Side-chain substitutions in a minibinder against a Streptomyces acyl carrier protein

The site on this acyl carrier protein, from an unclassified Streptomyces, posed a problem of mixed chemistry. Its helices displayed nonpolar side chains close to acidic and other polar groups, so a binder had to cover greasy surface without leaving those groups deprived of both water and bonding partners.

Target sequence: MTDSASPVPAWFARFGQIVKDTCPDPQVGEEPDLALPMADLGIDSLGIVNLVVVIEDEYGLMFPQDLLVPEVFATPLTLWDALREHLLGLDATVPVSQPSARPAS

Starting binder, 71 residues with two helices: RRRRRRARRLSDAAARREIRIALRIYIEARKEWLKRRSGGGNSREARREFYREVYEEIRDELEEFRAAAAQ

All structures and effects on binding were computed rather than measured, and may be mistaken. Each mutant was made from, and compared with, the best design up to that point, called the parent. All substitutions were in the binder.

(1) I58V+R66W, in helix 2, had a neutral predicted influence on binding. Valine, although smaller than isoleucine, still lay against target Leu46 and Val49, which probably preserved this nonpolar contact. Neither arginine nor tryptophan at position 66 engaged the target steadily. The starting design remained the parent.

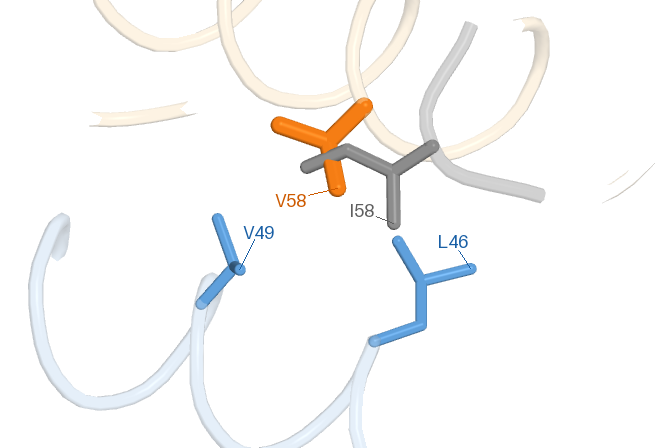
I58V beside target Leu46 and Val49, with the old side chain in gray, the new one in orange and target residues in blue. Only one of the repeated predictions is pictured each time, with dashes for its possible hydrogen bonds; the description keeps to bonds found in a majority of the models.

(2) Predicted binding after R9Q+R47E was essentially unchanged. Binder loop position 9 had no lasting contact in either form. In helix 2, Arg47 had only grazed target Val53, Glu56 and Asp57, and glutamate made no steady contact, so the charge reversal apparently had little to disrupt. The parent was kept.

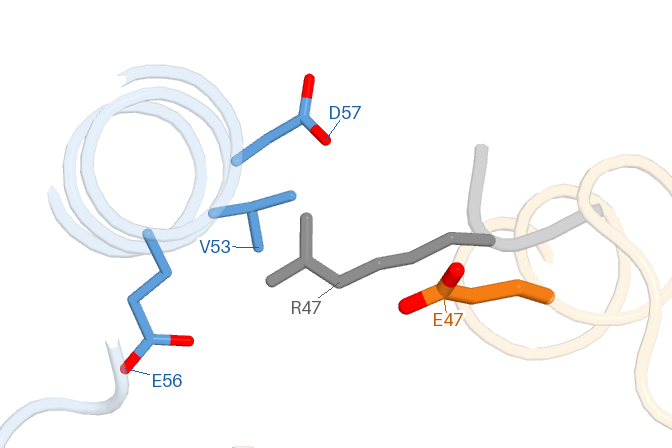
R47E with target Val53, Glu56 and Asp57.

(3) L10F+R59V left the binder on par with the parent in modelled binding. In the loop, Phe10 kept leucine's contact with target Ala74 but exchanged Pro70 for Glu71. In helix 2, Val59 rested on target Leu46, which arginine had merely brushed. These rearrangements brought no evident advantage and were not carried forward.

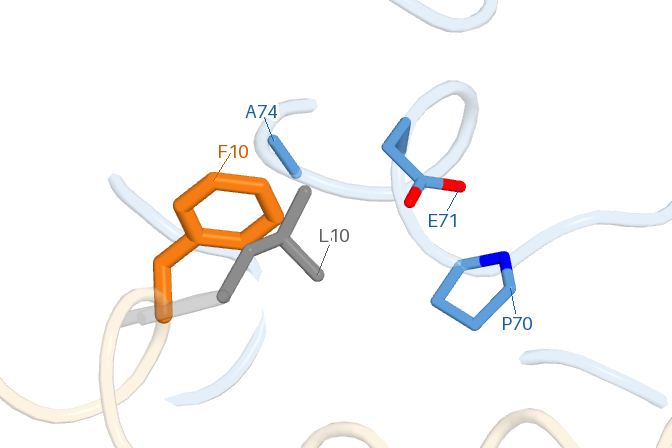
L10F with target Pro70, Glu71 and Ala74.

(4) R20K+Y55E, within the binding region, was predicted to be neutral. In helix 1, Lys20 loosened the contact with target Pro70. In helix 2, Glu55 gave up tyrosine's packing against target Val49 and Asn50 and its hydrogen bond to Asn50, and only skimmed Leu46. Tyr55 thus seemed dispensable despite its contacts. The parent was retained.

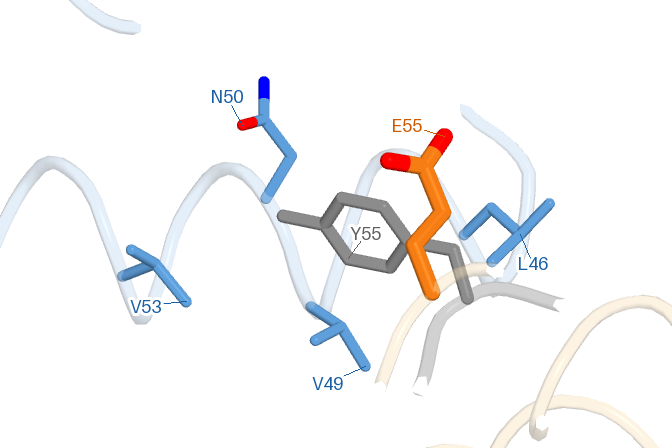
Y55E with target Leu46, Val49, Asn50 and Val53.

(5) After L23M+R44M, computed binding stayed about the same. In helix 1, Leu23 had sat against target Leu68, Val69 and Phe73, whereas methionine reached Ile48, Val49, Leu68 and Phe73. A flexible nonpolar chain apparently suited this hydrophobic patch equally well. Binder position 44 had no stable contact before or after, and neither substitution was kept.

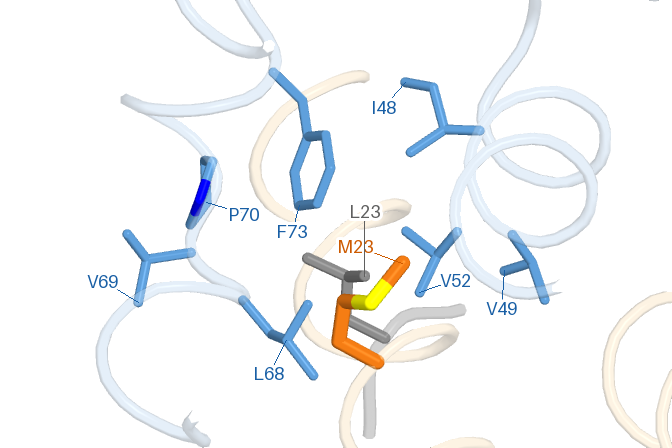
L23M with target Ile48, Val49, Leu68, Val69 and Phe73.

(6) I19V+R20M gave a binder expected to match the parent. Val19, in helix 1, retained isoleucine's contacts with target Ser45, Ile48 and Pro70. Met20 took over from arginine against target Pro70, suggesting that this contact needed no positive charge. The parent stood.

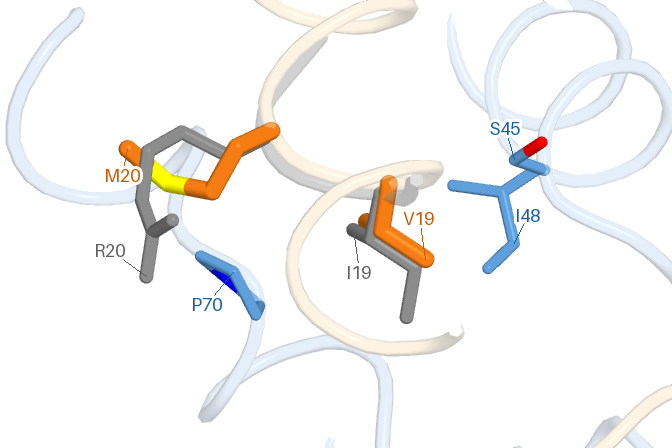
I19V+R20M with target Ser45, Ile48 and Pro70.

(7) L62I+R66K, in helix 2, neither favored nor disfavored predicted binding. Leu62 had lightly touched target Ser45 and Leu46, and isoleucine grazed only Ser45. Position 66 still lacked a steady partner. Both positions seemed too peripheral for conservative changes to matter, and the parent was kept.

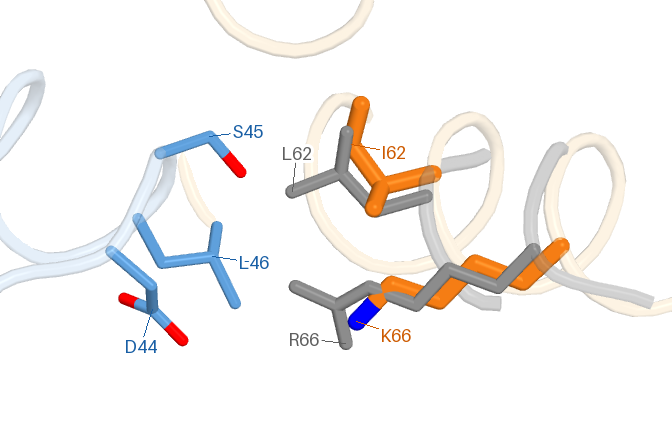
L62I+R66K with target Asp44, Ser45 and Leu46.

(8) Predicted binding after R30W+Y51F was sharply reduced. Arg30, in helix 1, had formed a salt bridge with target Glu56, hydrogen-bonded to the Phe63 backbone and lain against Met62. Tryptophan kept only the Met62 contact. In helix 2, Phe51 lost tyrosine's contact with target Val53. The missing polar bonds were a plausible cause, although the substitutions were not separated. The mutant was discarded.

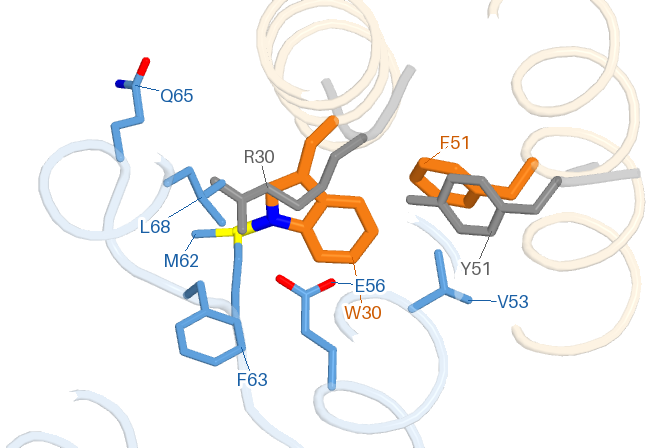
R30W+Y51F with target Val53, Glu56, Met62 and Phe63.

(9) A15T+R47V left modelled binding level with the parent's. Position 15, in helix 1, had no regular target contact as alanine or threonine. Val47 dropped arginine's faint contacts with target Val53, Glu56 and Asp57, again suggesting that they contributed little. Neither substitution was retained.

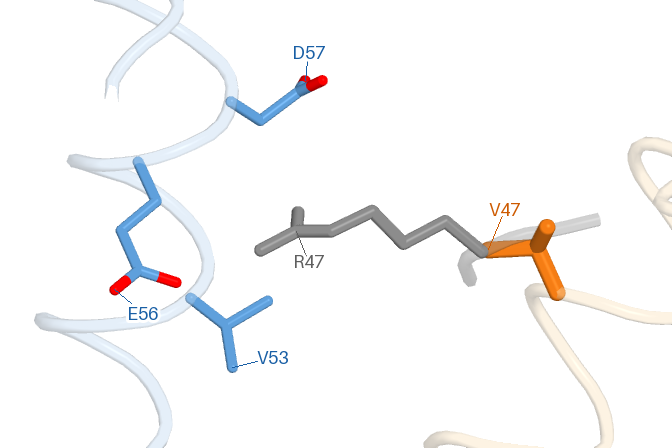
R47V with target Val53, Glu56 and Asp57.

(10) E18L+L23P, in helix 1, strongly disfavored predicted binding. Glu18 had only brushed target Ser45, while Leu23 had covered target Leu68, Val69 and Phe73. The mutant could not be placed reliably on the target, so its contacts were unknown. Proline lacks the backbone amide hydrogen that a helix uses and may have distorted it, though E18L could have contributed. The parent was kept.

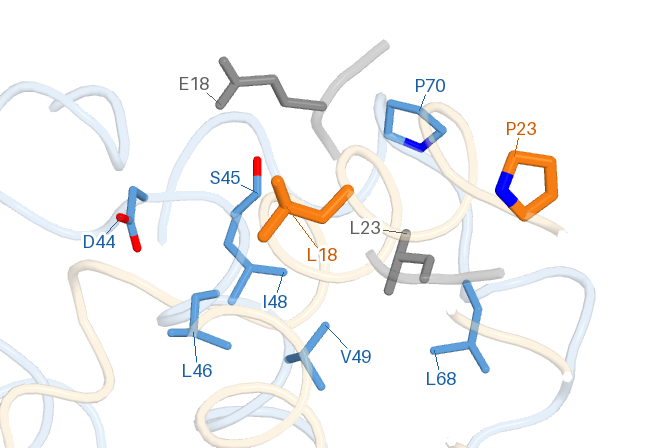
E18L+L23P laid onto the parent's pose, with target Ser45, Ile48, Val49, Leu68 and Pro70.

(11) After R44K+R66H, computed binding was about unchanged. Neither of these helix 2 positions made a persistent target contact before or after substitution, consistent with their tolerance of earlier changes. The parent stood.

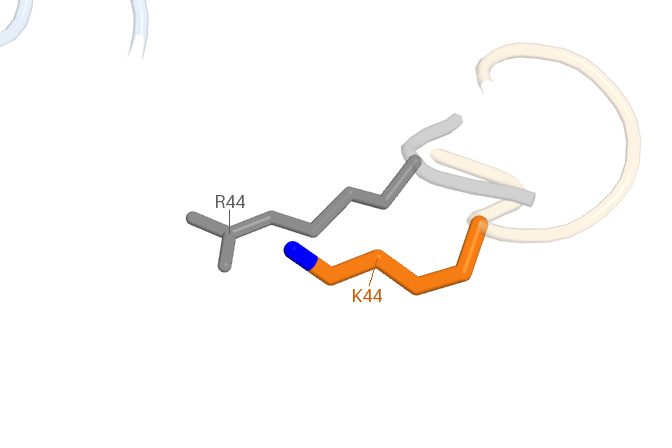
R44K with the parent laid onto the mutant's pose and no target residue near enough to draw.

(12) Y26Q+R47K made the binder far inferior to the parent in predicted binding. Tyr26, in helix 1, had spanned target Val49, Val52, Val53, Glu56 and Leu68 and hydrogen-bonded to Glu56. Glutamine reached only Val52 and Leu68. The binder shifted, and its Ile58 left target Leu46 and Val49. Loss of the broad aromatic ring probably outweighed a new salt bridge from Lys47 to target Glu56. The mutant was dropped.

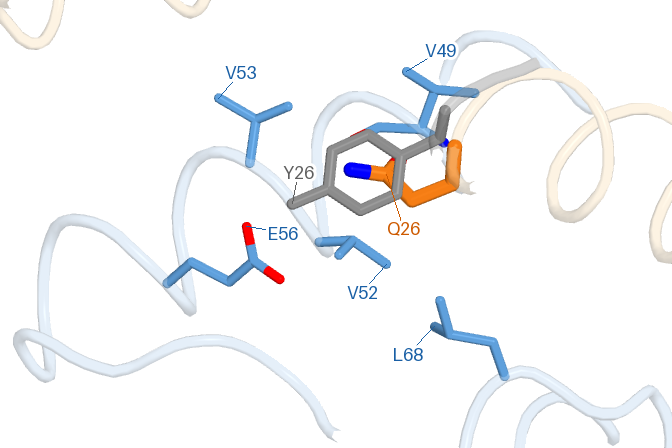
Y26Q with target Val49, Val52, Val53, Glu56 and Leu68.

(13) A22L+R30K, on the binding face of helix 1, disfavored predicted binding. Leu22 added target Val49 to alanine's contact with Ser45. Lys30 preserved the salt bridge to target Glu56 and the contact with Met62, but lost the hydrogen bond to the Phe63 backbone. Arginine's branched head group may serve both polar partners better than lysine's single amine, although the bulkier Leu22 could also have been responsible. The parent was retained.

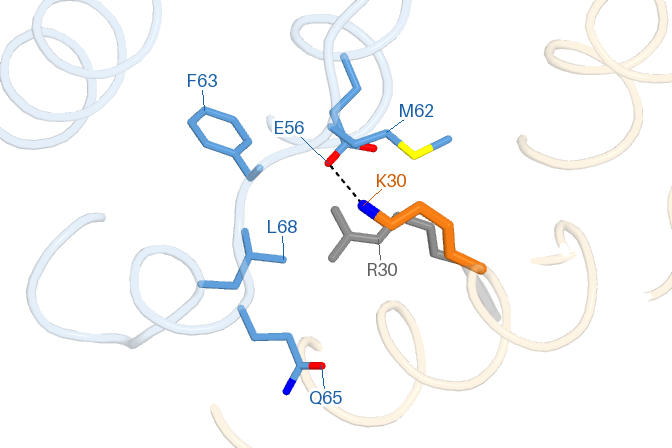
R30K with target Glu56, Met62 and Phe63.

(14) Modelled binding after Y51M+Y55V was much the same. Met51 replaced tyrosine against target Val53. Val55 lost target Val49 and Asn50, including the hydrogen bond, and settled on Leu46. Neither helix 2 position appeared to require an aromatic ring, and the parent stayed in place.

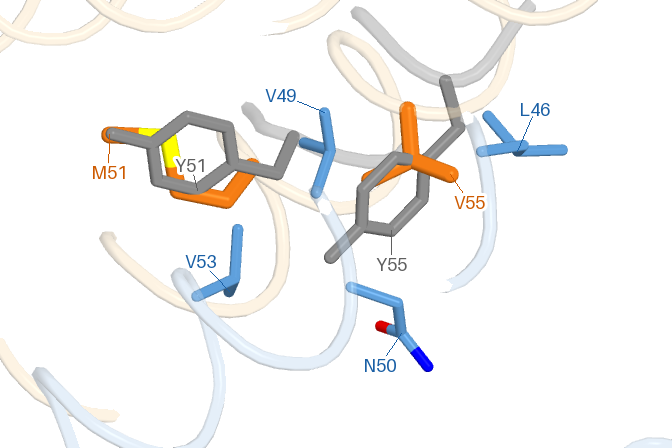
Y51M+Y55V with target Leu46, Val49, Asn50 and Val53.

(15) R30A+R59L gave a binder expected to be far inferior to the parent. No dependable bound arrangement emerged, so new contacts could not be assigned. Alanine has neither the reach nor the polar groups with which Arg30 had engaged target Glu56, Met62 and Phe63. Since position 59 had tolerated valine, R30A was the likelier cause. The mutant was discarded.

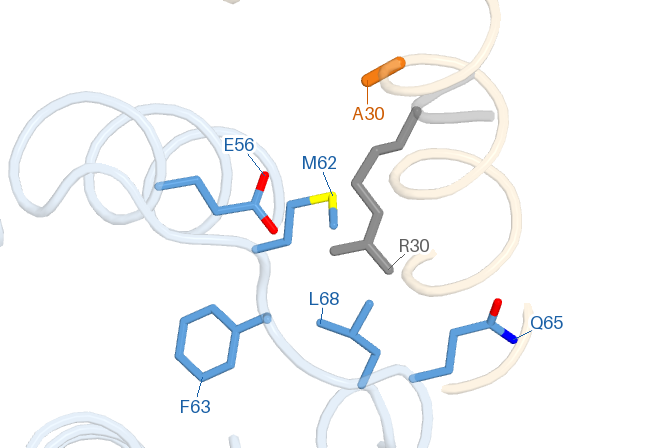
R30A laid onto the parent's pose, with target Glu56, Met62 and Phe63.

(16) I19L+K31R, in helix 1, had a neutral influence on computed binding. Leu19 met target Ser45, Ile48 and Pro70 as isoleucine and valine had, suggesting that aliphatic shape mattered little there. Arg31, like lysine, scarcely reached target Gln65. The parent was kept.

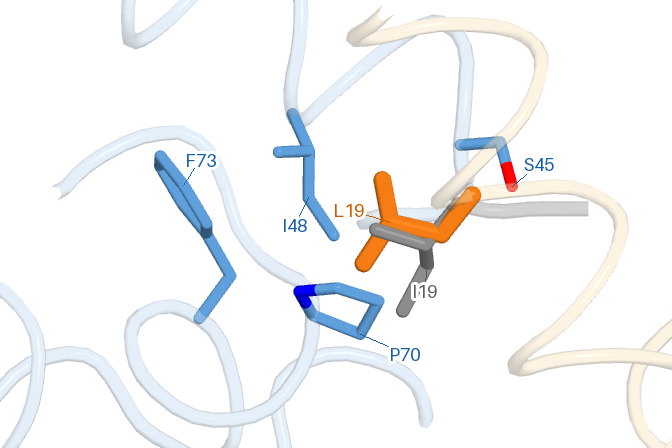
I19L with target Ser45, Ile48, Pro70 and Phe73.

(17) Predicted binding after L23E+R47M was greatly reduced. Glu23 retained target Leu68 but lost Val69 and Phe73. The binder shifted and its Tyr26 left target Val49 and Val53, although Met47 now lay against Val53. Because position 47 had tolerated other changes, the cost of placing a carboxylate on a hydrophobic patch was the more probable explanation. The mutant was dropped.

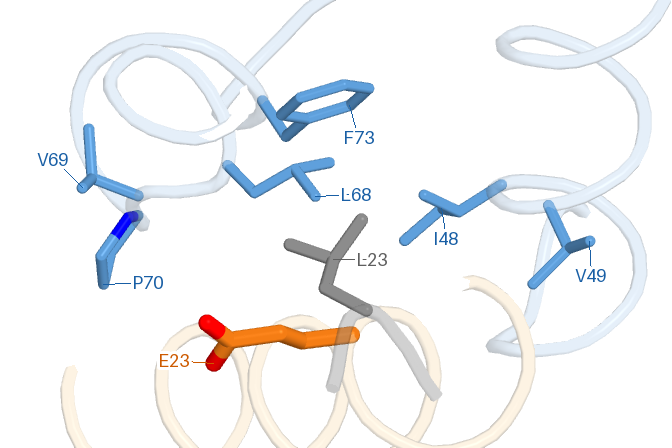
L23E with target Ile48, Val49, Leu68, Val69 and Phe73.

(18) A7I+L23I made the binder superior to the parent in predicted binding. In the loop, Ala7 had made no steady contact, whereas isoleucine reached target Ala39, Gly42, Ile43 and Asp44. Ile23 remained nonpolar and held target Leu68 and Phe73 while losing Val69. The wider footprint plausibly explained the gain, but neither substitution was tested alone. Both were carried forward in the new parent.

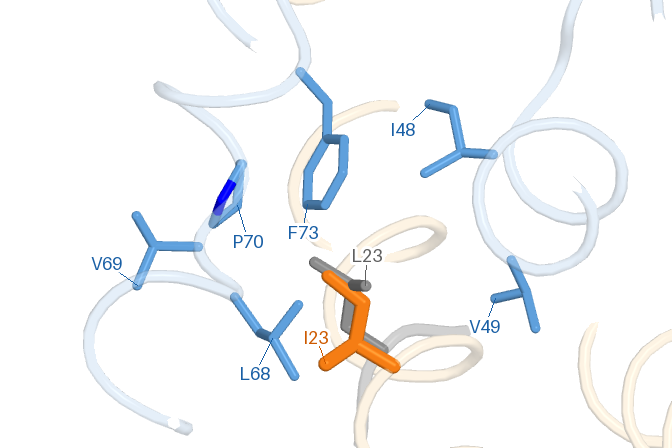
L23I with target Leu68, Val69 and Phe73.

(19) I19H+G41E favored predicted binding relative to that new parent. Ile19 had rested on target Ser45, Ile48 and Pro70. His19 lay against target Val69, Pro70 and Phe73, hydrogen-bonded to the Leu68 backbone, and bonded through its own backbone to Ser45. Histidine's ring can both pack and hydrogen-bond, which may explain a gain not seen with valine or leucine. Binder loop position 41 had no steady contact in either form, but a contribution was not excluded. Both substitutions were kept.

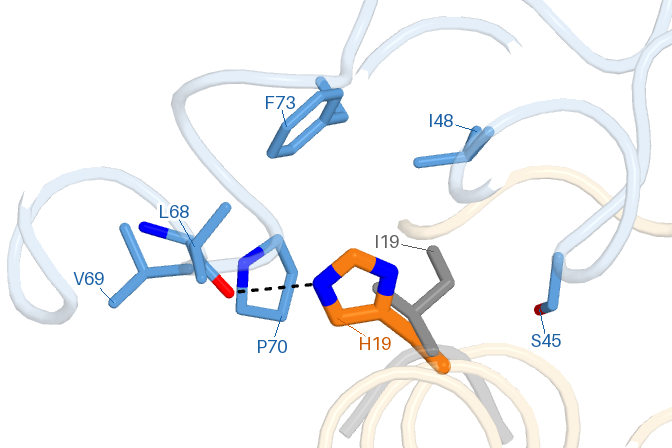
I19H with target Ser45, Leu68, Val69, Pro70 and Phe73.

The best design overall carried A7I+I19H+L23I+G41E. It was predicted to bind better than the starting design, and its interface was modelled with confidence.

Final sequence: RRRRRRIRRLSDAAARREHRIAIRIYIEARKEWLKRRSGGENSREARREFYREVYEEIRDELEEFRAAAAQ

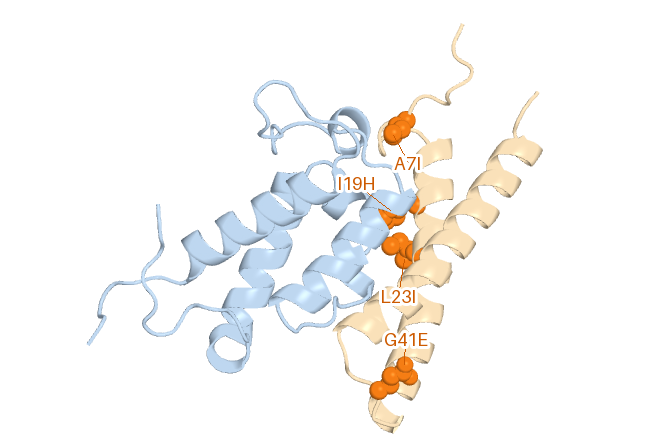
The final complex, with the target in pale blue, the binder in pale orange and side chains that differ from the start as orange spheres.

The predictions favored an interface carried by binder positions 23, 26 and 30 of helix 1, though these roles were inferred from paired substitutions. Position 23 called for a nonpolar chain, such as leucine, isoleucine or methionine, against target Leu68 and Phe73. Position 26 suited tyrosine, which covered the target's valine patch and bonded to its Glu56. Position 30 suited arginine, which joined target Glu56 to the Phe63 backbone. Predicted gains accompanied isoleucine at position 7, near target Ala39 and Gly42, and histidine at position 19, bonded to the target's Leu68 backbone.

Helix 2 was more permissive, accepting valine at positions 55, 58 and 59 against target Leu46 and methionine at position 51 against target Val53. The predictions argued against proline or a negative charge at position 23, loss of the aromatic ring at position 26, and replacement of Arg30, even by lysine.